# Minibinder interactions with 7,8-dihydroneopterin aldolase

The binder covered a surface of bacterial 7,8-dihydroneopterin aldolase formed by a short helix bearing two glutamates and a leucine, parts of nearby strands, and a long loop of mixed nonpolar and polar residues.

Target sequence: MGKKLSYTIRLNNVVVYGFHGVHPEEKTLGQRFEIDLEYRLKNPADPWKDEEHSTISYVNAHSIISRVCSEKSFNLIETLGNRIIEEMRESYLVDFIVVRIRKPSVPIQGILDYVEVEVVWQAESE

Starting minibinder sequence: MRERIEELTRKAERKLEADPDSAKAYLILQLLIHYFEHNGLLDDPYYIKARELYREAEEHQRRR

Predicted structure:
């Protein structure tokens, strides 16, 4: 009879300072990256029970972003995004994950605030 | 870090002198500007220099 509640969790604009990029100057000076993470758990906590039995997923998700960004220097921000997705999937069963990464320093002339790359993973339909 | 900032500033200047549309110079200047802003070093002479070089490069491009 009833329908199952579903909800999406978003971490918006997680700011991390990292040394990602292909250019030596990026690896020396670093820059501020802005990261969005969006995901839906396959088996979310029942919001009607209002119970906390384990680490809240978005707290752990923030830790994953912070650690992945600081432990390594990636050449491509797409690769950084994929690693975040893989670490999330190691911790959680999800319907989908979206990672958006904004990079403000690029070798592009003209007025541009940032480049944004979006990496998406989606579970296969059953 | 100060020695690296000085070296990168000179590199950006040389590249702009050779090519006012240098993509590498734009990257270096953006990285310097963002570095100083992130660290709250807005009165640093190299921050001011990087902002001036970047503004001049942008104005050159707009005159096209």
């Amino acid at each position: 009879m009833g329908k199952k509640l579903s909800y999406t969790i978003r971490l918006n604009n997680v700011v991390v300072y990292g040394f990602h990029g292909v250019h030596p100057e990026e690896k020396t000076l670093g820059q501020r990256f802005e990261i969005d993470l969006e995901y839906r758990l396959k088996n979310p906590a029942d919001p009607w029970k209002d119970e906390e039995h384990s680490t809240i997923s978005y707290v752990n998700a923030h830790s994953i972003i912070s650690r992945v960004c600081s432990e390594k220097s990636f050449n491509l921000i797409e690769t950084l995004g994929n690693r975040i997705i893989e670490e999330m999937r190691e911790s959680y069963l999800v319907d989908f994950i979206v990672v958006r990464i904004r990079k403000p320093s690029v070798p592009i002339q003209g007025i541009l605030d940032y480049v944004e790359v979006e990496v998406v993973w989606q579970a296969e339909s059953e | 870090m100060r020695e690296r900032i000085e070296e990168l500033t000179r590199k950006a200047e040389r590249k702009l002198e050779a090519d006012p549309d240098s993509a590498k110079a734009y990257l270096i200047l953006q990285l310097l500007i963002h570095y100083f802003e992130h660290n709250g070093l807005l009165d640093d002479p190299y921050y001011i220099k990087a902002r001036e070089l970047y503004r001049e490069a942008e104005e050159h491009q707009r005159r096209r």

The 64-residue binder had three helices, and helix 2 supplied most of the interface. Its L27 and L31 bridged the target's helix and loop, reaching E26 on one side and S105 on the other. Binder helix 1 lay against target E25, T28 and L29, while helix 3 reached target Q109 and G110.

All structures and effects on binding were computed rather than measured, and may be mistaken. Each trial was built on the current lead, the best design up to that point, and compared with it.

## Trial 1

Y26F, L27F and H38N together had a neutral predicted effect and were not kept. In the starting binder, Y26 had touched target Q109, H38 had touched target Y17, and L27 had sat among target H23, E26 and S105 to P107. The variant could not be placed reliably on the target, so its contacts were unknown.

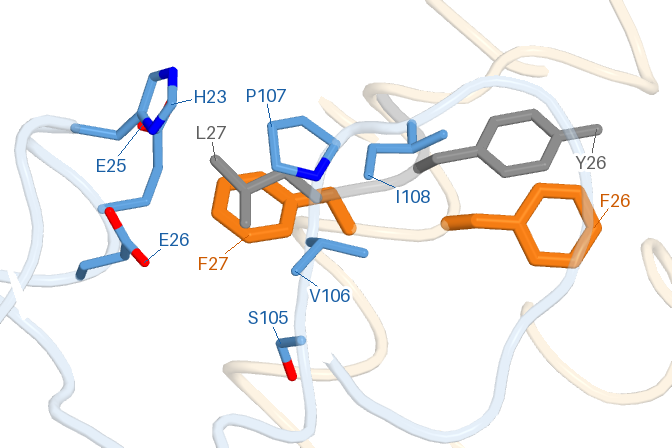
Binder L27F and Y26F near target H23, E26 and S105 to I108, with old side chains in gray, new ones in orange and target residues in blue. In every panel, a dashed line is a polar contact in that particular model; the text follows the consensus of the predictions, so the two can differ.

## Trial 2

K24Y, in helix 2, left predicted stability about the same and was set aside. The lysine had formed a salt bridge with target E25 and a hydrogen bond with target H23. Tyrosine lay against both and hydrogen-bonded to E25, perhaps an even exchange for the charge pair. Binder R4 lost contact with target T28.

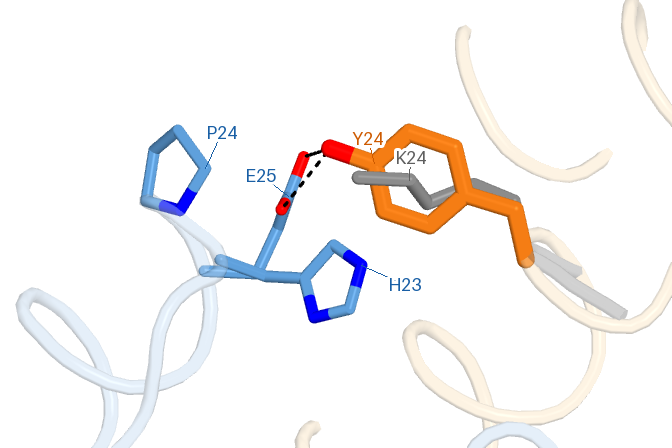
Binder K24Y beside target H23, P24 and E25.

## Trial 3

L8M, Y26N and L31I were predicted neither to stabilize nor to destabilize the complex, so the starting design remained the current lead. Binder L8 and L31 had shared target E25 and L29, while binder Y26 had met target Q109. The new arrangement was too uncertain to interpret.

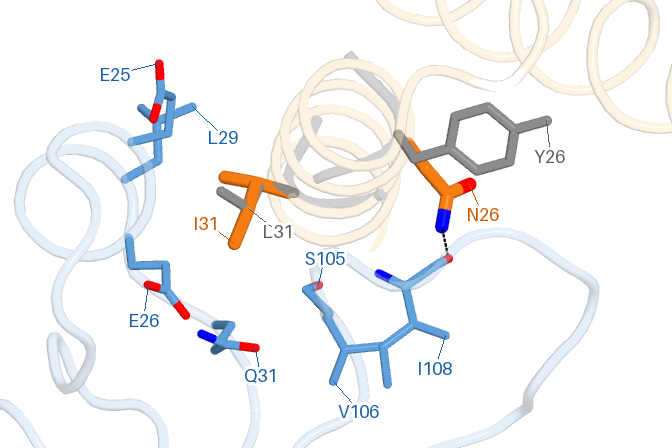
Binder L31I and Y26N with target E25, E26, L29, Q31, S105 and I108.

## Trial 4

For D21E, S22T and K24R, the predicted effect was neutral, and none was retained. These mutations preserved side-chain character around the start of helix 2, where binder D21 had met target Q109 and binder K24 had paired with target E25. No dependable structure showed whether those contacts survived.

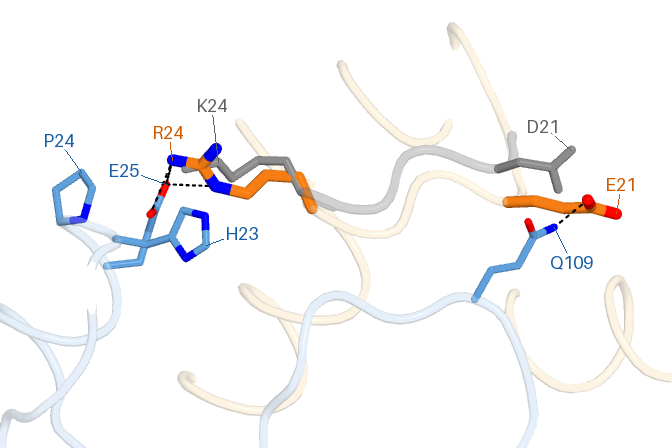
Binder K24R and D21E with target H23, P24, E25 and Q109.

## Trial 5

Y26D made no appreciable difference to predicted stability and was dropped. It replaced a helix 2 ring that had rested on target Q109 with a short acidic side chain. The variant's position on the target was uncertain, leaving the aspartate's role unresolved.

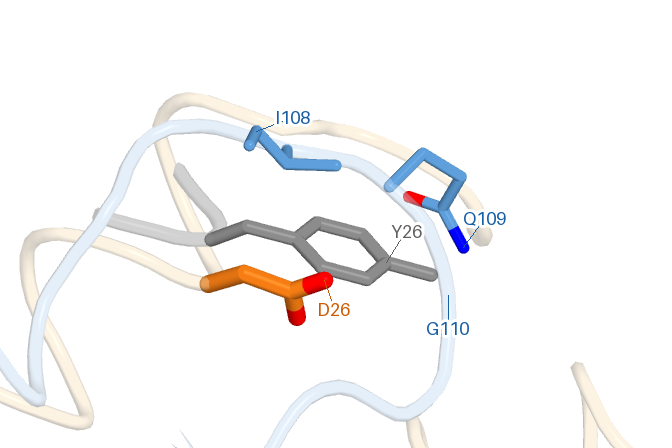
Binder Y26D near target I108, Q109 and G110.

## Trial 6

D21L, H34G and Q61Y were predicted to stabilize the complex, and the variant became the current lead. In helix 3, Y61 lay against target Q109 and G110, giving up the glutamine's hydrogen bond to the G110 backbone. A broad ring may suit this spot because glycine leaves the backbone accessible.

Binder loop residue 21 kept its backbone hydrogen bond to target Q109. G34 lost the histidine's contacts with target P104 and S105, while binder R4 gained a hydrogen bond to target T28. The benefit could not be assigned to any one mutation.

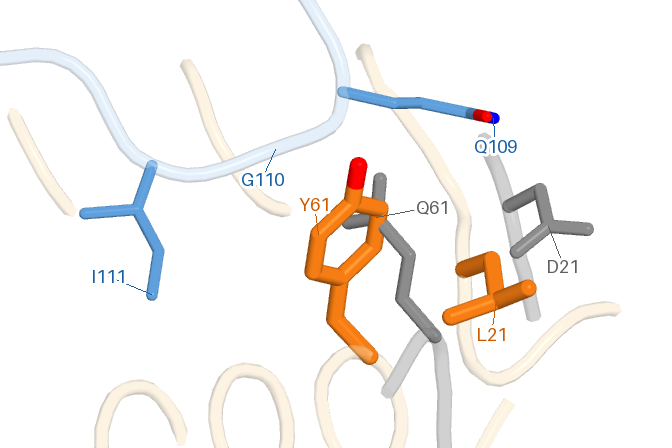
Binder Q61Y and D21L beside target Q109, G110 and I111.

## Trial 7

R64Q, at the binder's C-terminus, had a neutral predicted effect, and the current lead kept its arginine. The mutation removed a positive charge, but neither side chain made lasting contact with the target.

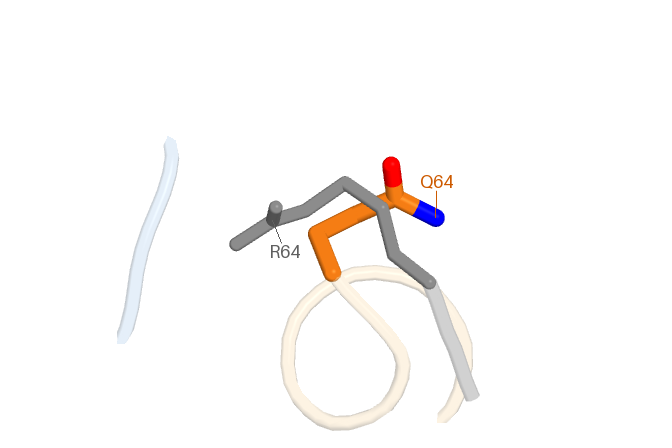
Binder R64Q, with no target residue near enough to be drawn.

## Trial 8

With L27F, Q30K and Y54K, the predicted effect was positive, and all three were carried forward. F27 kept the leucine's contacts with target H23, S105, V106 and P107 and also reached E26, suggesting that the ring better filled the space between helix and loop. Binder Q30 had rested on target S105, whereas K30 hydrogen-bonded to the backbone of target P104 and L112. Lysine's long, amine-tipped side chain is well suited to reaching backbone carbonyls.

Position 54, in helix 3, had no persistent contact before or after. Binder A23 shifted from target P107 to I108 and Q109, and binder E58 met target I111. The mutations' separate contributions remained unknown.

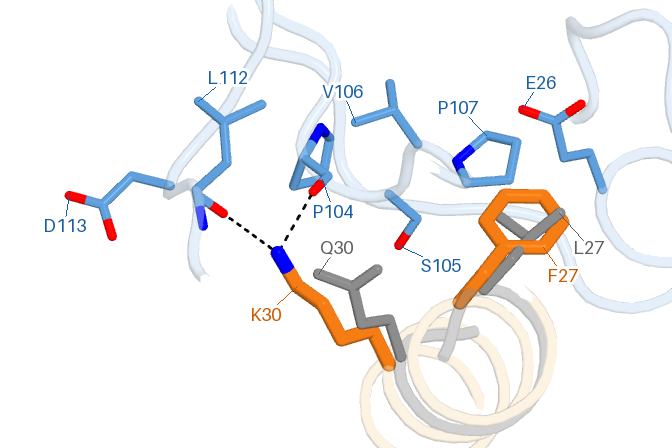
Binder L27F and Q30K with target E26, P104 to P107, L112 and D113.

## Trial 9

F27I, I28V and R64Y were predicted to destabilize the complex and were discarded. I27 touched only target V106 and P107, losing the ring's reach to H23, E26 and S105, a plausible cause of the decline. Binder V28 settled against target E25, and Y64 formed no lasting contact. Binder helix 1 also lost the R4 contact with target T28 and the K11 salt bridge to target E25.

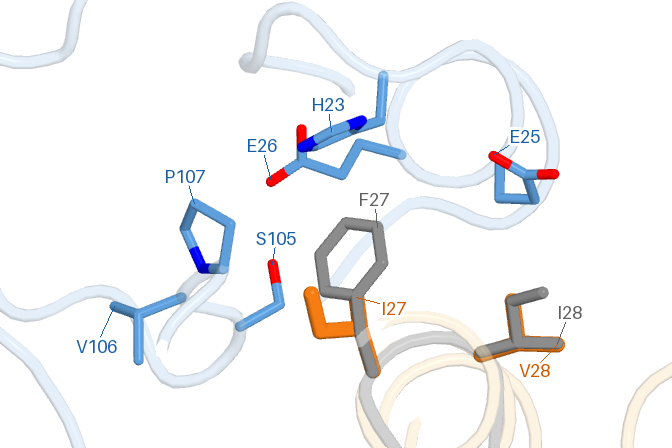
Binder F27I and I28V among target H23, E25, E26 and S105 to P107.

## Trial 10

R64Q, tried on the current lead from trial 8, had a positive predicted effect and was adopted. Neither arginine nor glutamine engaged the target consistently, so the contacts did not explain the gain. The same mutation had been neutral in trial 7, which could reflect the different surrounding sequence or variability in the prediction.

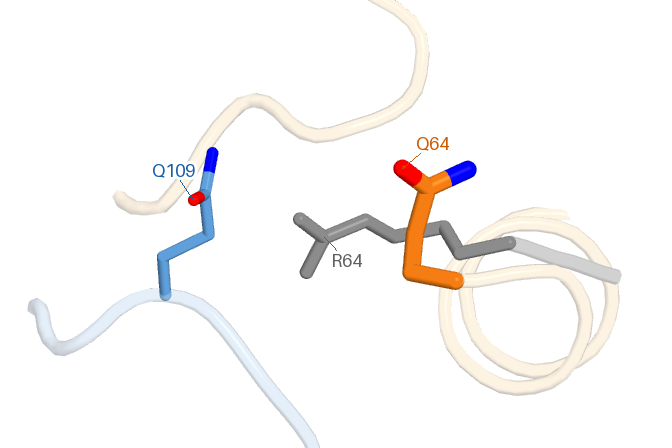
Binder R64Q with target Q109.

## Trial 11

Together, K24Y and L29A in binder helix 2 were predicted to stabilize the complex, and both entered the current lead. Y24 replaced the salt bridge to target E25 with a hydrogen bond and packing against that glutamate. Binder position 29 had no regular target contact in either form. Binder A23 regained target P107, while binder R4, K11 and L31 lost their links to target T28, E25 and L29, respectively.

K24Y alone had been neutral in trial 2, so the gain may have depended on L29A or on the mutations adopted in between.

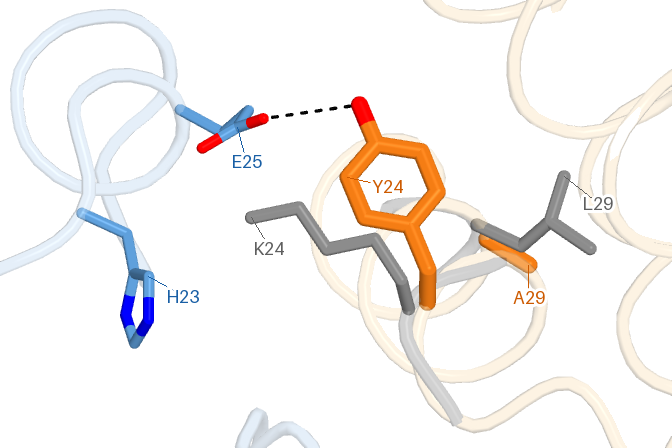
Binder K24Y and L29A with target H23 and E25.

## Trial 12

F27V, L31H and E58D had a strongly negative predicted effect and were rejected. Binder F27 and L31 had both spanned target E26 and S105, and binder E58 had touched target I111. The variant had no reliable placement. Shrinking one central nonpolar side chain while making the other polar may have undermined the middle of the interface.

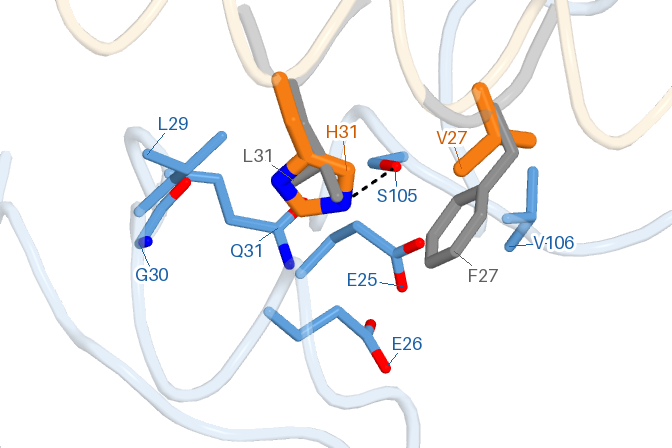
Binder L31H and F27V near target E25, E26, L29, Q31, S105 and V106.

## Trial 13

Y24Q, F27Y and Y61W were predicted to destabilize the complex greatly, leaving the current lead in place. Q24 kept a hydrogen bond to target E25 but lost the ring's packing. Y27 hydrogen-bonded to target E26 and touched E25 instead of H23, while W61 covered the same target residues as the tyrosine.

Binder L21, A23 and I28 lost packing against target Q109, P107 and E25, respectively. The added hydroxyl or the bulkier tryptophan may have disturbed the fit, although neither was tested alone.

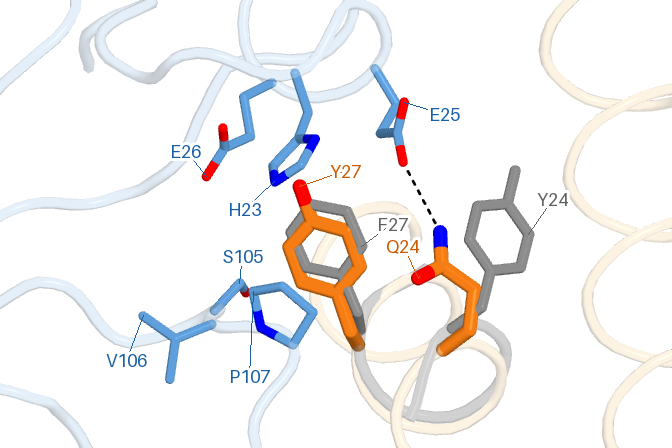
Binder F27Y and Y24Q with target H23, E25, E26 and S105 to P107.

## Trial 14

The combination of M1H, L8F and Y35R was neutral in its predicted effect and was not kept. In helix 1, F8 added target T28 to the leucine's contacts with E25 and L29, while binder H1 largely withdrew from T28. R35 stayed against target L29 and added hydrogen bonds to the T28 and L29 backbone. Extra contacts with the target helix thus brought no net predicted benefit.

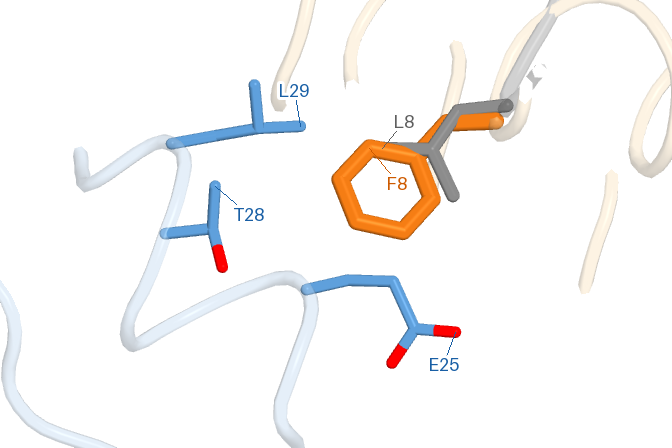
Binder L8F beside target E25, T28 and L29.

## Trial 15

For A23L and L31I, both in helix 2, the predicted effect was strongly negative, and neither was retained. L23 kept target I108 and Q109 but lost P107. I31 gained target L29 but lost E25, E26 and the backbone hydrogen bond to S105. Binder L8 and Y24 also lost packing against the target helix. Added bulk at position 23, or branching close to the backbone at 31, may have changed how helix 2 sat.

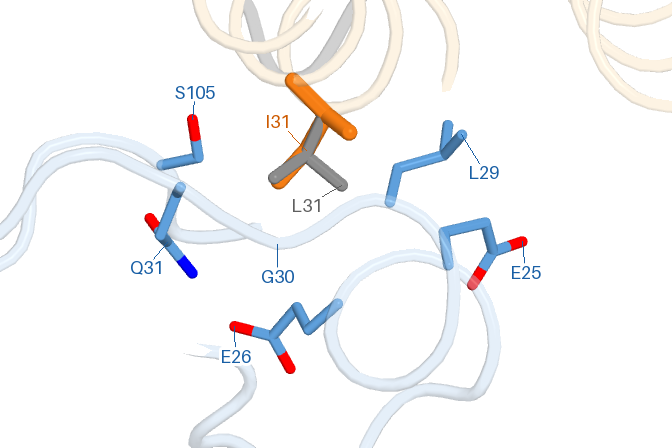
Binder L31I among target E25, E26, L29, G30, Q31 and S105.

## Trial 16

Y35H and E56Q left predicted stability essentially unchanged, and the current lead stood. H35 preserved the tyrosine's contact with target L29 and added a backbone hydrogen bond with target Y17, so the smaller ring appeared to be an adequate substitute. Position 56, in helix 3, did not engage the target in either form.

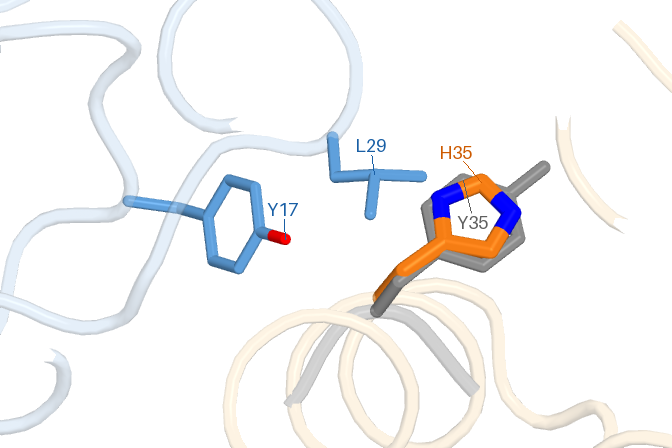
Binder Y35H with target Y17 and L29.

## Trial 17

I5R, Y35I and R62S were predicted to destabilize the complex severely and were dropped. I35 still touched target L29, but the short S62 only grazed target I111, on which the arginine had rested. Binder I5 had only brushed target L29, and R5 made no lasting contact.

Binder M1, L31 and L32 lost contact with target T28, E26 and L29, respectively. These scattered losses suggested a wider shift, possibly because a charged residue at position 5 unsettled the binder's own helix packing.

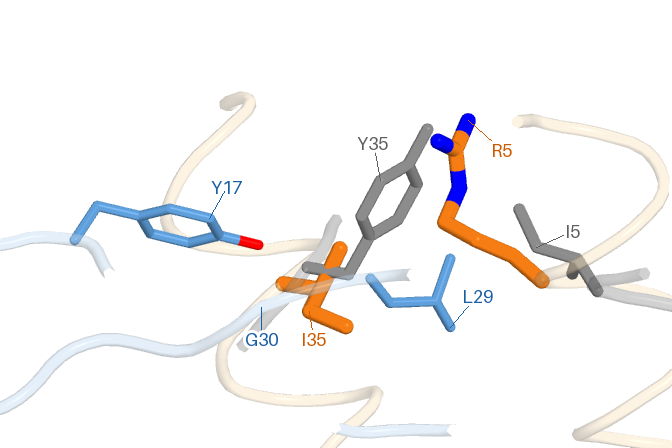
Binder Y35I and I5R near target Y17, L29 and G30.

## Trial 18

R4I, Y35E and Y61N had a negative predicted effect and were not carried forward. I4 gained packing on target T28, but E35 nearly lost target L29, whose nonpolar side chain is a poor partner for a carboxylate. N61 hydrogen-bonded to the target G110 backbone but no longer covered Q109, and binder L21 lost its backbone hydrogen bond to that glutamine. Removing either aromatic ring could have contributed.

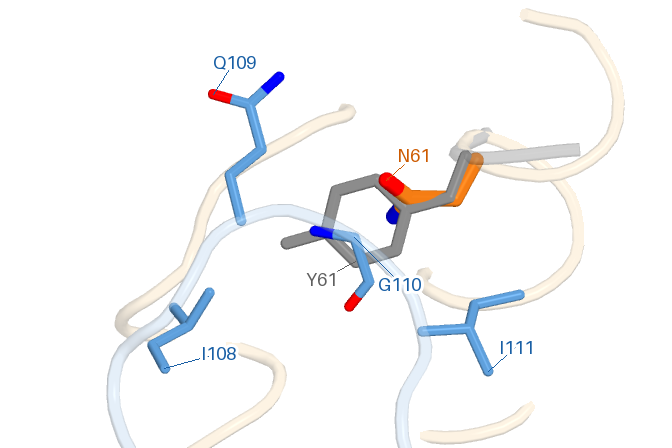
Binder Y61N beside target I108, Q109, G110 and I111.

## Trial 19

With R4K and Y35H, the predicted effect was neutral, and the current lead was retained. K4, like the arginine, only skimmed target T28. As in trial 16, H35 rested on target L29 and formed a backbone hydrogen bond with target Y17, again suggesting that histidine could stand in for tyrosine.

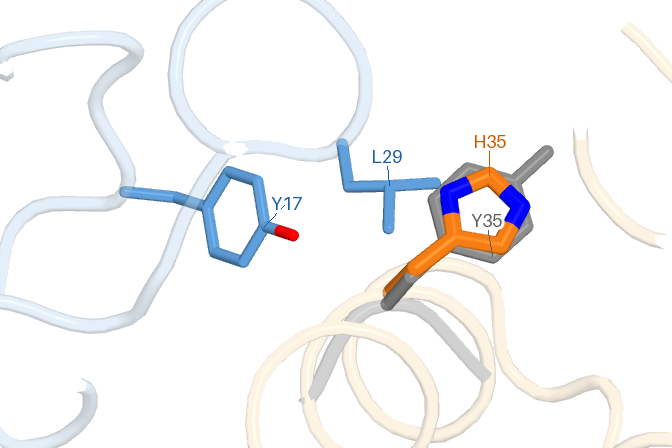
Binder Y35H alongside target Y17 and L29.

## The final design

The best design came from trial 11 and carried D21L, K24Y, L27F, L29A, Q30K, H34G, Y54K, Q61Y and R64Q. Together these mutations were predicted to stabilize the complex greatly relative to the start, and the interface was modelled with confidence.

Final minibinder sequence: MRERIEELTRKAERKLEADPLSAYAYFIAKLLIGYFEHNGLLDDPYYIKARELKREAEEHYRRQ

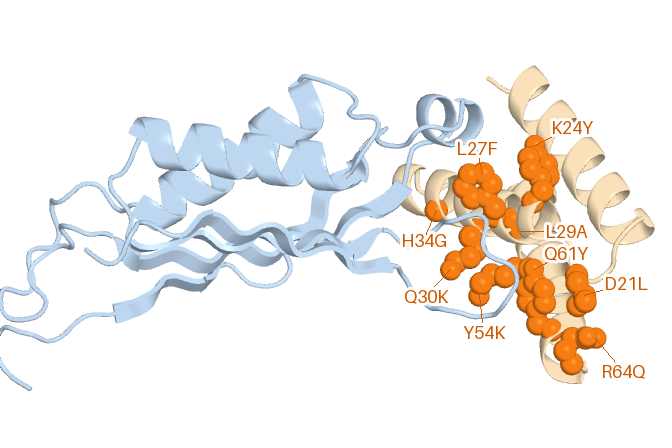
The whole final complex, with the target in pale blue, the binder in pale orange and side chains that differ from the start as orange spheres.

## What the predictions favored

The predictions favored a nonpolar center on binder helix 2, with phenylalanine at 27 and leucine at 31 bridging the target's helix and loop. Around them sat a small alanine at 23 against target P107 to Q109, tyrosine at 24 against target E25, and lysine at 30 bonding to the target loop's backbone. On helix 3, tyrosine at 61 covered target Q109 to I111, with binder E58 and R62 also resting on I111. Binder position 35, facing target L29, was more permissive and accommodated tyrosine, histidine or arginine.

Most mutations came in groups, so the cautions apply to combinations. The predictions disfavored variants that replaced binder F27 with isoleucine, valine or tyrosine, and those with isoleucine or glutamate at 35, or tryptophan or asparagine at 61. They also disfavored the sets containing L31H, I5R with R62S, and A23L with L31I, although L31I had been part of a neutral set on the starting design. New hydrogen bonds appeared in improved, neutral and poorer variants alike, and the predictions favored preserving close packing across both the target helix and loop over trading it for another polar contact.